# Mutating a minibinder against a DUF6950 domain-containing protein

The binder covered a mixed surface of a DUF6950 domain-containing protein, where aromatic and aliphatic side chains lay among acidic ones. The binder, a 78-residue miniprotein, met this surface mainly with two helices. All structures and binding effects described here came from computation, and none was measured.

Target sequence: MIRVSDWETRLSEYIAAMRLEPFAWGQNDCCTFSAGAIEAITGTDPMPEFRGKYDTALGAARTLDGKTLEEVLDAKFDEIPIGFAQRGDLAMFDGCVGVIGGDYGWFVSEDGLERIKRPLWDKAWGVGRG

Starting binder: NEDDYYYVEFDRENGVLRVYLYPDGTVELEEYPVPDSPRMRRLARRIRRFLRRRGTVTEDDLAFLAAMFGGRFRRRRR

The two are predicted to dock like this:
């Protein structure tokens, strides 16, 4: 997948909007928040099997079907060194995936979006990197 | 049903962390082997905090841990 020409603006607008949204299974959770960020950047939802498909934690676990979110992303994106990861790429923190904003990434928590600094990330994937 | 127990397993490079929920409502946290890893210690602290905040832990709470902390949710029949 390829980033759209105005992806920086689209990502900024997406994050601004999502900072106002509460946690919600199937709409704004670890998976669907990150998928929405990628959709803003590339124009394509990379994980259409998740959005709107569940509304409980049990439903989310069932949709993962024995996989972790890390495994789902490994099948769809290339891992990159954390030091090479840039704004718009993906990062992992304690098994949750978020979108990189710079020195920090945006990650959904039960209490809303949080910023997690780069030294705490466990893994990164490239998004639309030619 | 009332004879089943549930657990979520967090498999990491340096060890495994499991959270069990038994039919009587008992919650048990198991680390095997006990890892000397800052990342695993961080995860364990966050999971313990999550469980304390819930009070009475349910199967939905274990599913939450699986989906949000990268664990695998499992059901076992006794």
């Amino acid at each position: 997948m390829i980033r759209v020409s105005d992806w920086e603006t689209r990502l900024s607008e997406y994050i601004a909007a999502m900072r106002l949204e509460p946690f919600a299974w199937g709409q704004n959770d670890c998976c669907t928040f990150s998928a929405g960020a990628i959709e803003a950047i590339t124009g394509t939802d990379p994980m259409p099997e998740f959005r709107g498909k569940y509304d409980t934690a049990l439903g989310a676990a069932r949709t993962l079907d024995g996989k972790t979110l890390e495994e789902v992303l490994d099948a769809k994106f290339d891992e990159i060194p954390i030091g090479f990861a840039q704004r718009g790429d993906l990062a992992m923190f304690d098994g949750c995936v978020g979108v990189i904003g710079g020195d920090y990434g945006w990650f959904v928590s039960e209490d809303g979006l949080e910023r997690i600094k780069r030294p705490l990330w466990d893994k990164a994937w490239g998004v639309g990197r030619g | 049903n009332e004879d089943d127990y549930y657990y979520v397993e967090f498999d990491r490079e340096n060890g495994v962390l499991r959270v069990y929920l038994y039919p009587d409502g008992t919650v048990e946290l198991e680390e095997y082997p006990v890892p000397d890893s800052p990342r695993m210690r961080r995860l364990a602290r966050r999971i313990r905090r999550f469980l304390r905040r819930r009070g009475t832990v349910t199967e939905d709470d274990l599913a939450f841990l699986a989906a949000m902390f990268g664990g695998r949710f499992r059901r076992r029949r006794r």

Each design added one mutation to the running best and was compared with it.

## Glutamate in place of Arg39

Arg39, in the binder's first helix, lay against target Asp122 and formed a salt bridge with it. With glutamate there, computed binding went down sharply. The new side chain only grazed Asp122, and binder Arg42 lost its own bridge to that residue. Replacing an attractive charge with a repulsive one probably unsettled this edge of the interface.

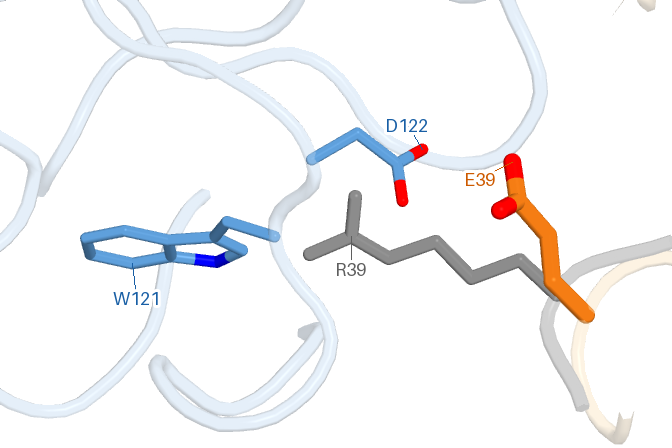
Glutamate (orange) in place of binder Arg39 (gray), with target Trp121 and Asp122 (blue). Each close-up shows one of several predicted models, with close polar atoms joined by dashes; the text follows the consensus of the predictions, so the two can differ.

## Arginine in place of Pro35

Binder Pro35 sat in a loop and had no lasting contact with the target. Arginine was predicted to strengthen binding, and this design became the running best. Arg35 made no lasting contact either, so any benefit was presumably indirect, perhaps through the loop's shape.

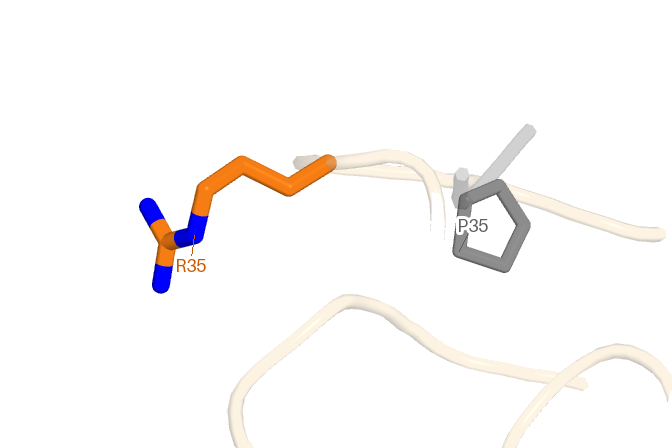
Arginine in place of binder Pro35, with the old binder laid onto the new pose and no target residue close enough to draw.

## Glutamate in place of Phe64

Phe64, in the binder's second helix, rested on target Phe23, Trp25 and Glu110. The glutamate design was far inferior by the score. Glu64 still touched Trp25 but left Phe23 and brought a negative charge close to Glu110. Lost aromatic packing and charge repulsion were both likely costs.

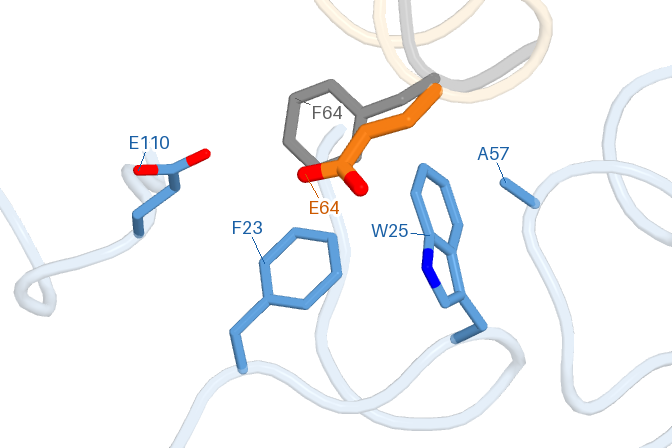
Glutamate in place of binder Phe64, with target Phe23, Trp25, Ala57 and Glu110.

## Leucine in place of Arg39

In the running best, binder Arg39 bridged to target Asp122 and also hydrogen-bonded to the backbone of Trp121. Leucine was predicted to be very harmful. It hardly reached Asp122 and could form neither polar interaction. Since a neutral residue also fared badly, the loss of arginine's bonds could explain much of the earlier glutamate result.

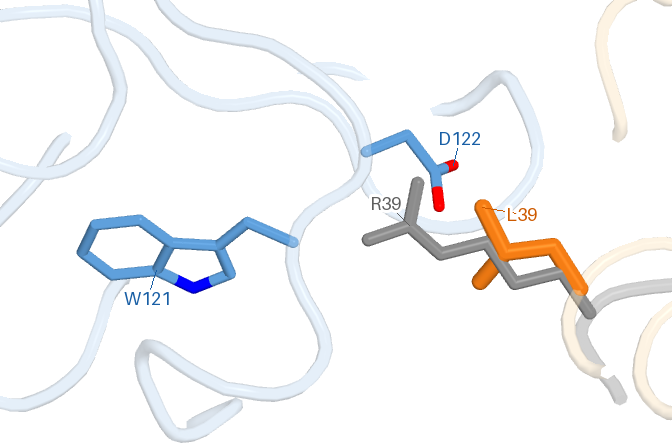
Leucine in place of binder Arg39, with target Trp121 and Asp122.

## Glutamate in place of Arg35

The binder's new loop residue, Arg35, had no stable partner on the target. Reversing its charge with glutamate left computed binding about level, and arginine was retained. Glu35 also stayed clear of the target, suggesting that the earlier gain came from removing proline more than from adding positive charge.

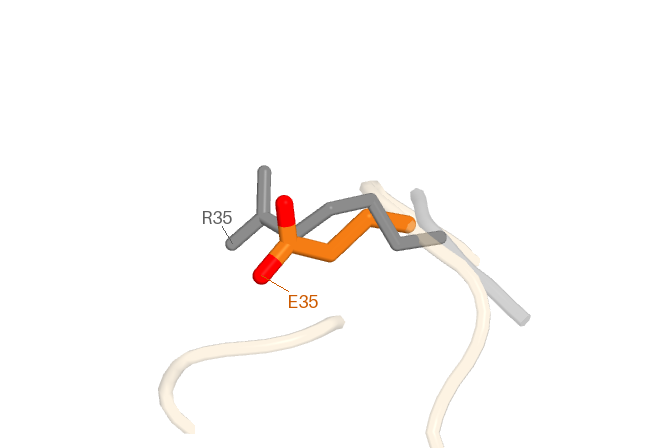
Glutamate in place of binder Arg35, with no target residue near enough to show.

## Glycine in place of Phe69

Phe69, in the binder's second helix, only brushed target Asp94 and Gly95. Glycine was predicted to weaken binding. The faint contacts remained, but binder Arg39 lost its backbone bond to target Trp121, and binder Arg42 stopped packing on target Phe93. The ring may have supported the binder's own structure, and glycine also tends to destabilize helices.

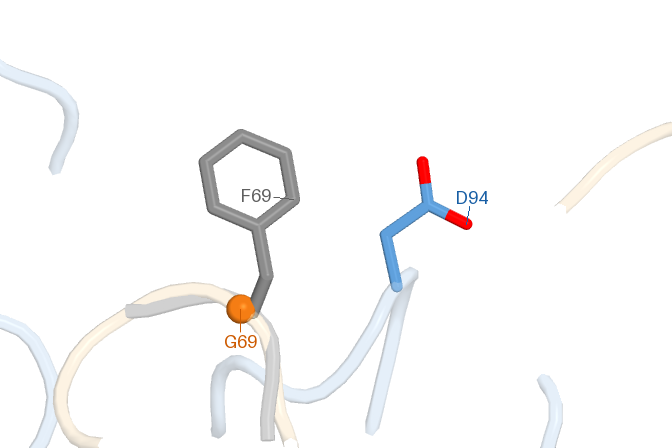
Glycine in place of binder Phe69, with target Asp94.

## Isoleucine in place of Met68

Met68, also in the binder's second helix, nestled against target Phe23, Trp25 and Cys30. Computed binding went down steeply with isoleucine. Ile68 kept Phe23 and gained a backbone-to-backbone hydrogen bond with target Cys96, but lost Trp25 and Cys30. The shorter, branched side chain apparently could not fill the space reached by flexible methionine.

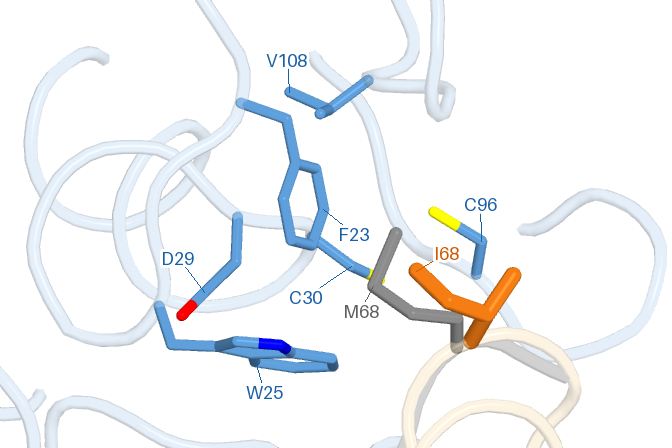
Isoleucine in place of binder Met68, with target residues including Phe23, Trp25, Cys30 and Cys96.

## Methionine in place of Arg12

From the binder's first strand, Arg12 made glancing contact with target Asp94 and Gly95. The methionine design was inferior by the score. Met12 made no persistent contact, and binder Arg39 and Arg42 lost hydrogen bonds to the target backbone. Positive charge near Asp94 may have helped even without a salt bridge.

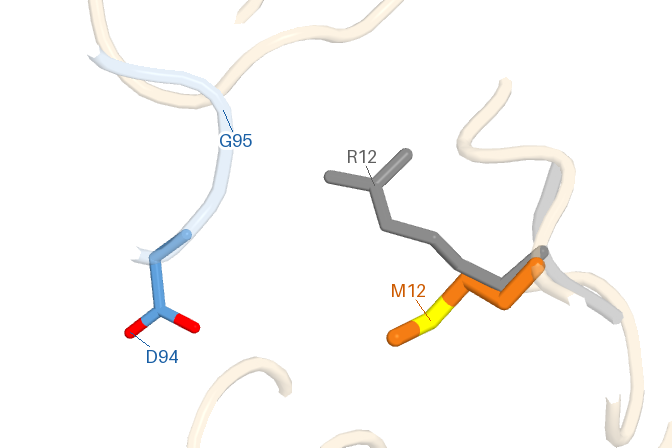
Methionine in place of binder Arg12, with target Asp94 and Gly95.

## Glutamine in place of Arg54

Arg54, in the binder's first helix, formed a salt bridge with target Glu110. Glutamine was predicted to weaken binding greatly. Gln54 did not engage the target, and although binder Arg46 picked up a bridge to Glu110, this evidently did not compensate.

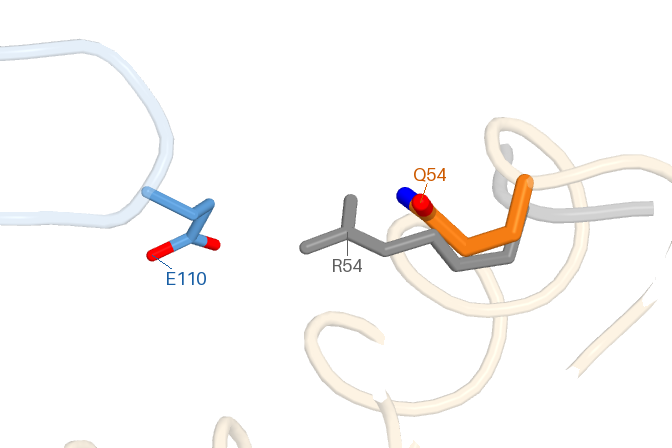
Glutamine in place of binder Arg54, with target Glu110.

## Lysine in place of Arg54

The same bridge between binder Arg54 and target Glu110 was next tested with lysine. This mutation was predicted to be very harmful too. Lys54 formed no lasting contact, and binder Phe64 and Met68 lost some packing. Charge alone was thus insufficient, and the position probably needed arginine's reach and broad guanidinium group.

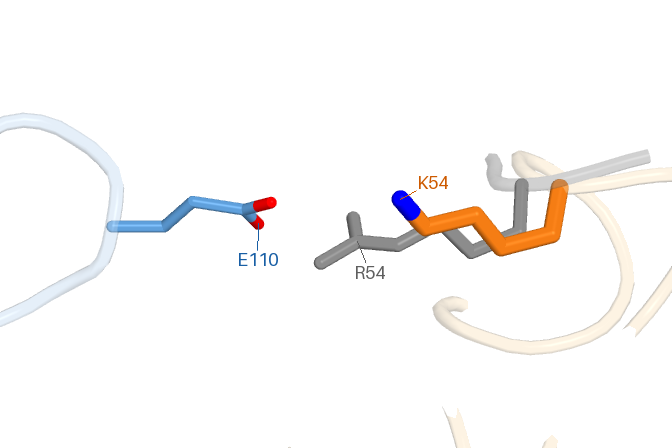
Lysine in place of binder Arg54, with target Glu110.

## Valine in place of Ala67

Ala67, in the binder's second helix, touched target Trp25. With valine, computed binding went up, and this design became the running best. Val67 kept Trp25 and also reached target Ala60, Ala61 and Leu64, while binder Asp60 gained a hydrogen bond to the backbone of target Ala57. The added methyl groups likely filled a hydrophobic hollow that alanine had left partly empty.

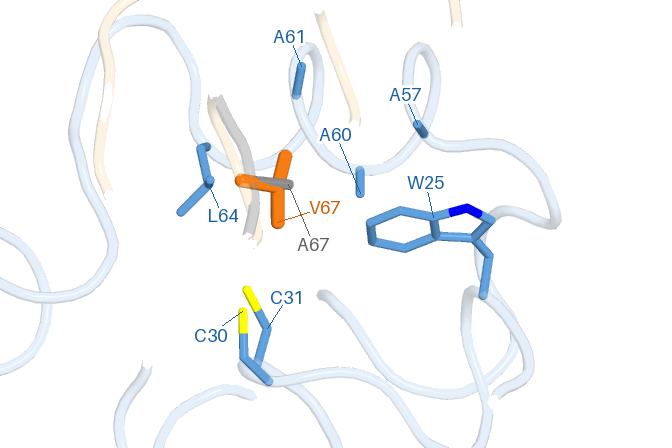
Valine in place of binder Ala67, with target residues including Trp25, Ala60, Ala61 and Leu64.

## Tyrosine in place of Phe64

Binder Phe64 still lay on target Phe23, Trp25 and Glu110. Tyrosine was predicted to be harmless but brought no clear gain, so phenylalanine stayed. Tyr64 preserved the packing and added a hydrogen bond to the Glu110 backbone. Together with the glutamate result, this suggested that the aromatic ring mattered most.

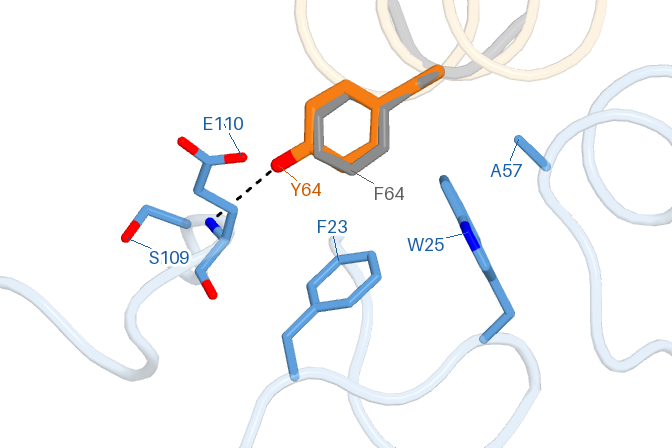
Tyrosine in place of binder Phe64, with target residues including Phe23, Trp25 and Glu110.

## Valine in place of Arg46

Arg46, in the binder's first helix, lay across target Phe93 and Asp94 and formed a salt bridge with the latter. Valine sent computed binding down. It made no firm contact, and binder Arg42 lost its bonds to target Leu120 and Asp122. Valine presumably lacked both the length and the charge for this site.

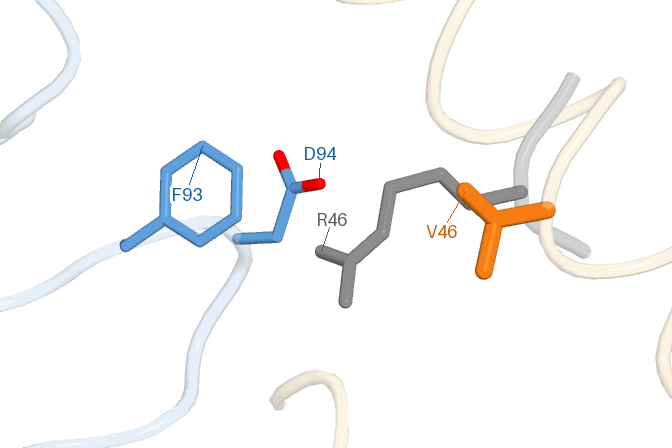
Valine in place of binder Arg46, with target Phe93 and Asp94.

## Glutamate in place of Arg72

Arg72, in the binder's fourth strand, bridged to target Glu71, touched Thr68 and hydrogen-bonded to the Gly66 backbone. The glutamate design was about equal by the score and was not carried forward. Glu72 lost all these interactions, so they seemed to contribute little, perhaps because water competed for them.

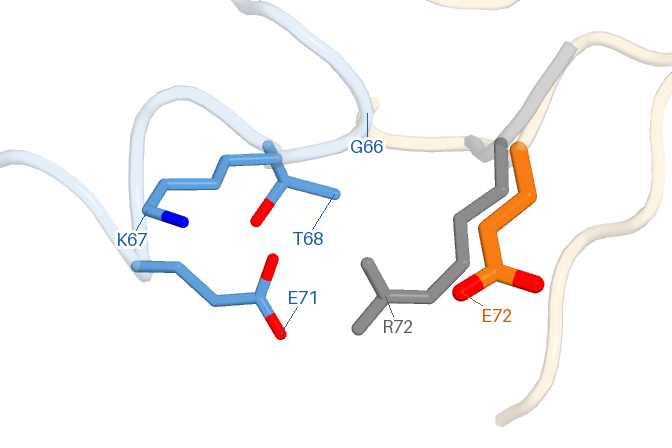
Glutamate in place of binder Arg72, with target Gly66, Lys67, Thr68 and Glu71.

## Asparagine in place of Phe50

Phe50, in the binder's first helix, only skimmed target Glu110. Asparagine made little difference to computed binding, and the running best stood. Asn50 was similarly marginal, and binder Arg53 lost a bridge to Glu110. The ring appeared dispensable.

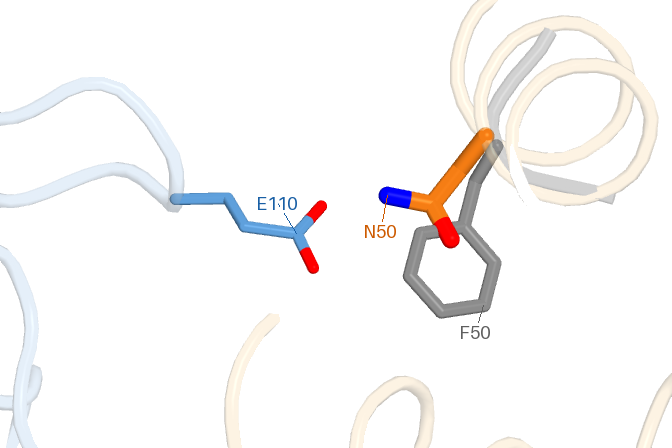
Asparagine in place of binder Phe50, with target Glu110.

## Lysine in place of Phe50

Lysine was also tried at binder Phe50, whose ring had scant contact with target Glu110. It was predicted to be harmless, without any advantage, and was not kept. Lys50 formed a salt bridge with Glu110, while binder Phe64 lost contact with target Phe23. Another positive partner may have added little where binder Arg53 and Arg54 already met Glu110.

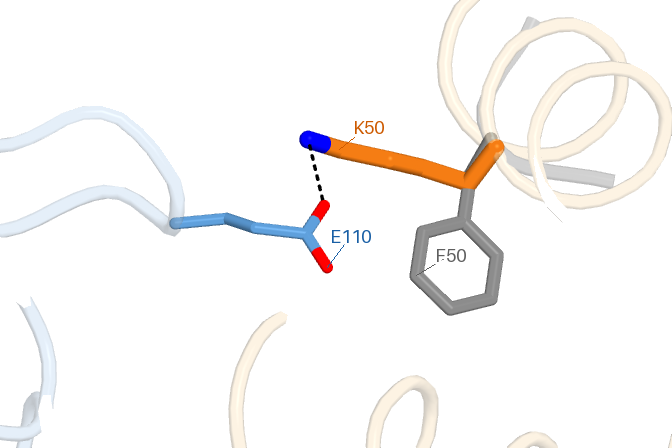
Lysine in place of binder Phe50, with target Glu110.

## The final design

The best design carried arginine in place of Pro35 and valine in place of Ala67. It was far superior to the starting binder by the score, and its interface was predicted with confidence.

Final binder: NEDDYYYVEFDRENGVLRVYLYPDGTVELEEYPVRDSPRMRRLARRIRRFLRRRGTVTEDDLAFLAVMFGGRFRRRRR

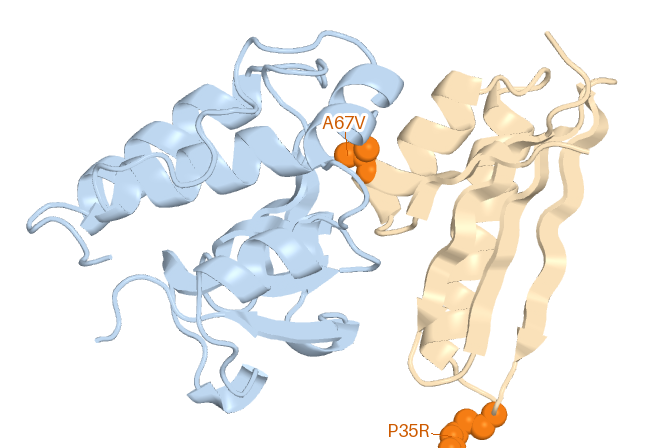
The final complex, with the target pale blue, the binder pale orange and the mutated side chains as orange spheres.

## What the target wanted from a binder

The predictions favored a close hydrophobic fit around target Phe23 and Trp25, supplied by an aromatic ring at binder position 64, methionine at 68 and valine at 67. They also favored arginines at binder positions 39, 46 and 54, facing target Asp122, Asp94 and Glu110 respectively. Binder Arg42 and Arg53 joined this charged network but were never mutated.

Outside these main contacts, the predictions favored keeping binder Arg12 and Phe69 and replacing Pro35, while positions 50 and 72 tolerated the mutations tried. The changes to avoid were acidic residues at binder positions 39 and 64, glycine at 69, and seemingly conservative swaps that altered reach or shape, namely lysine at 54 and isoleucine at 68.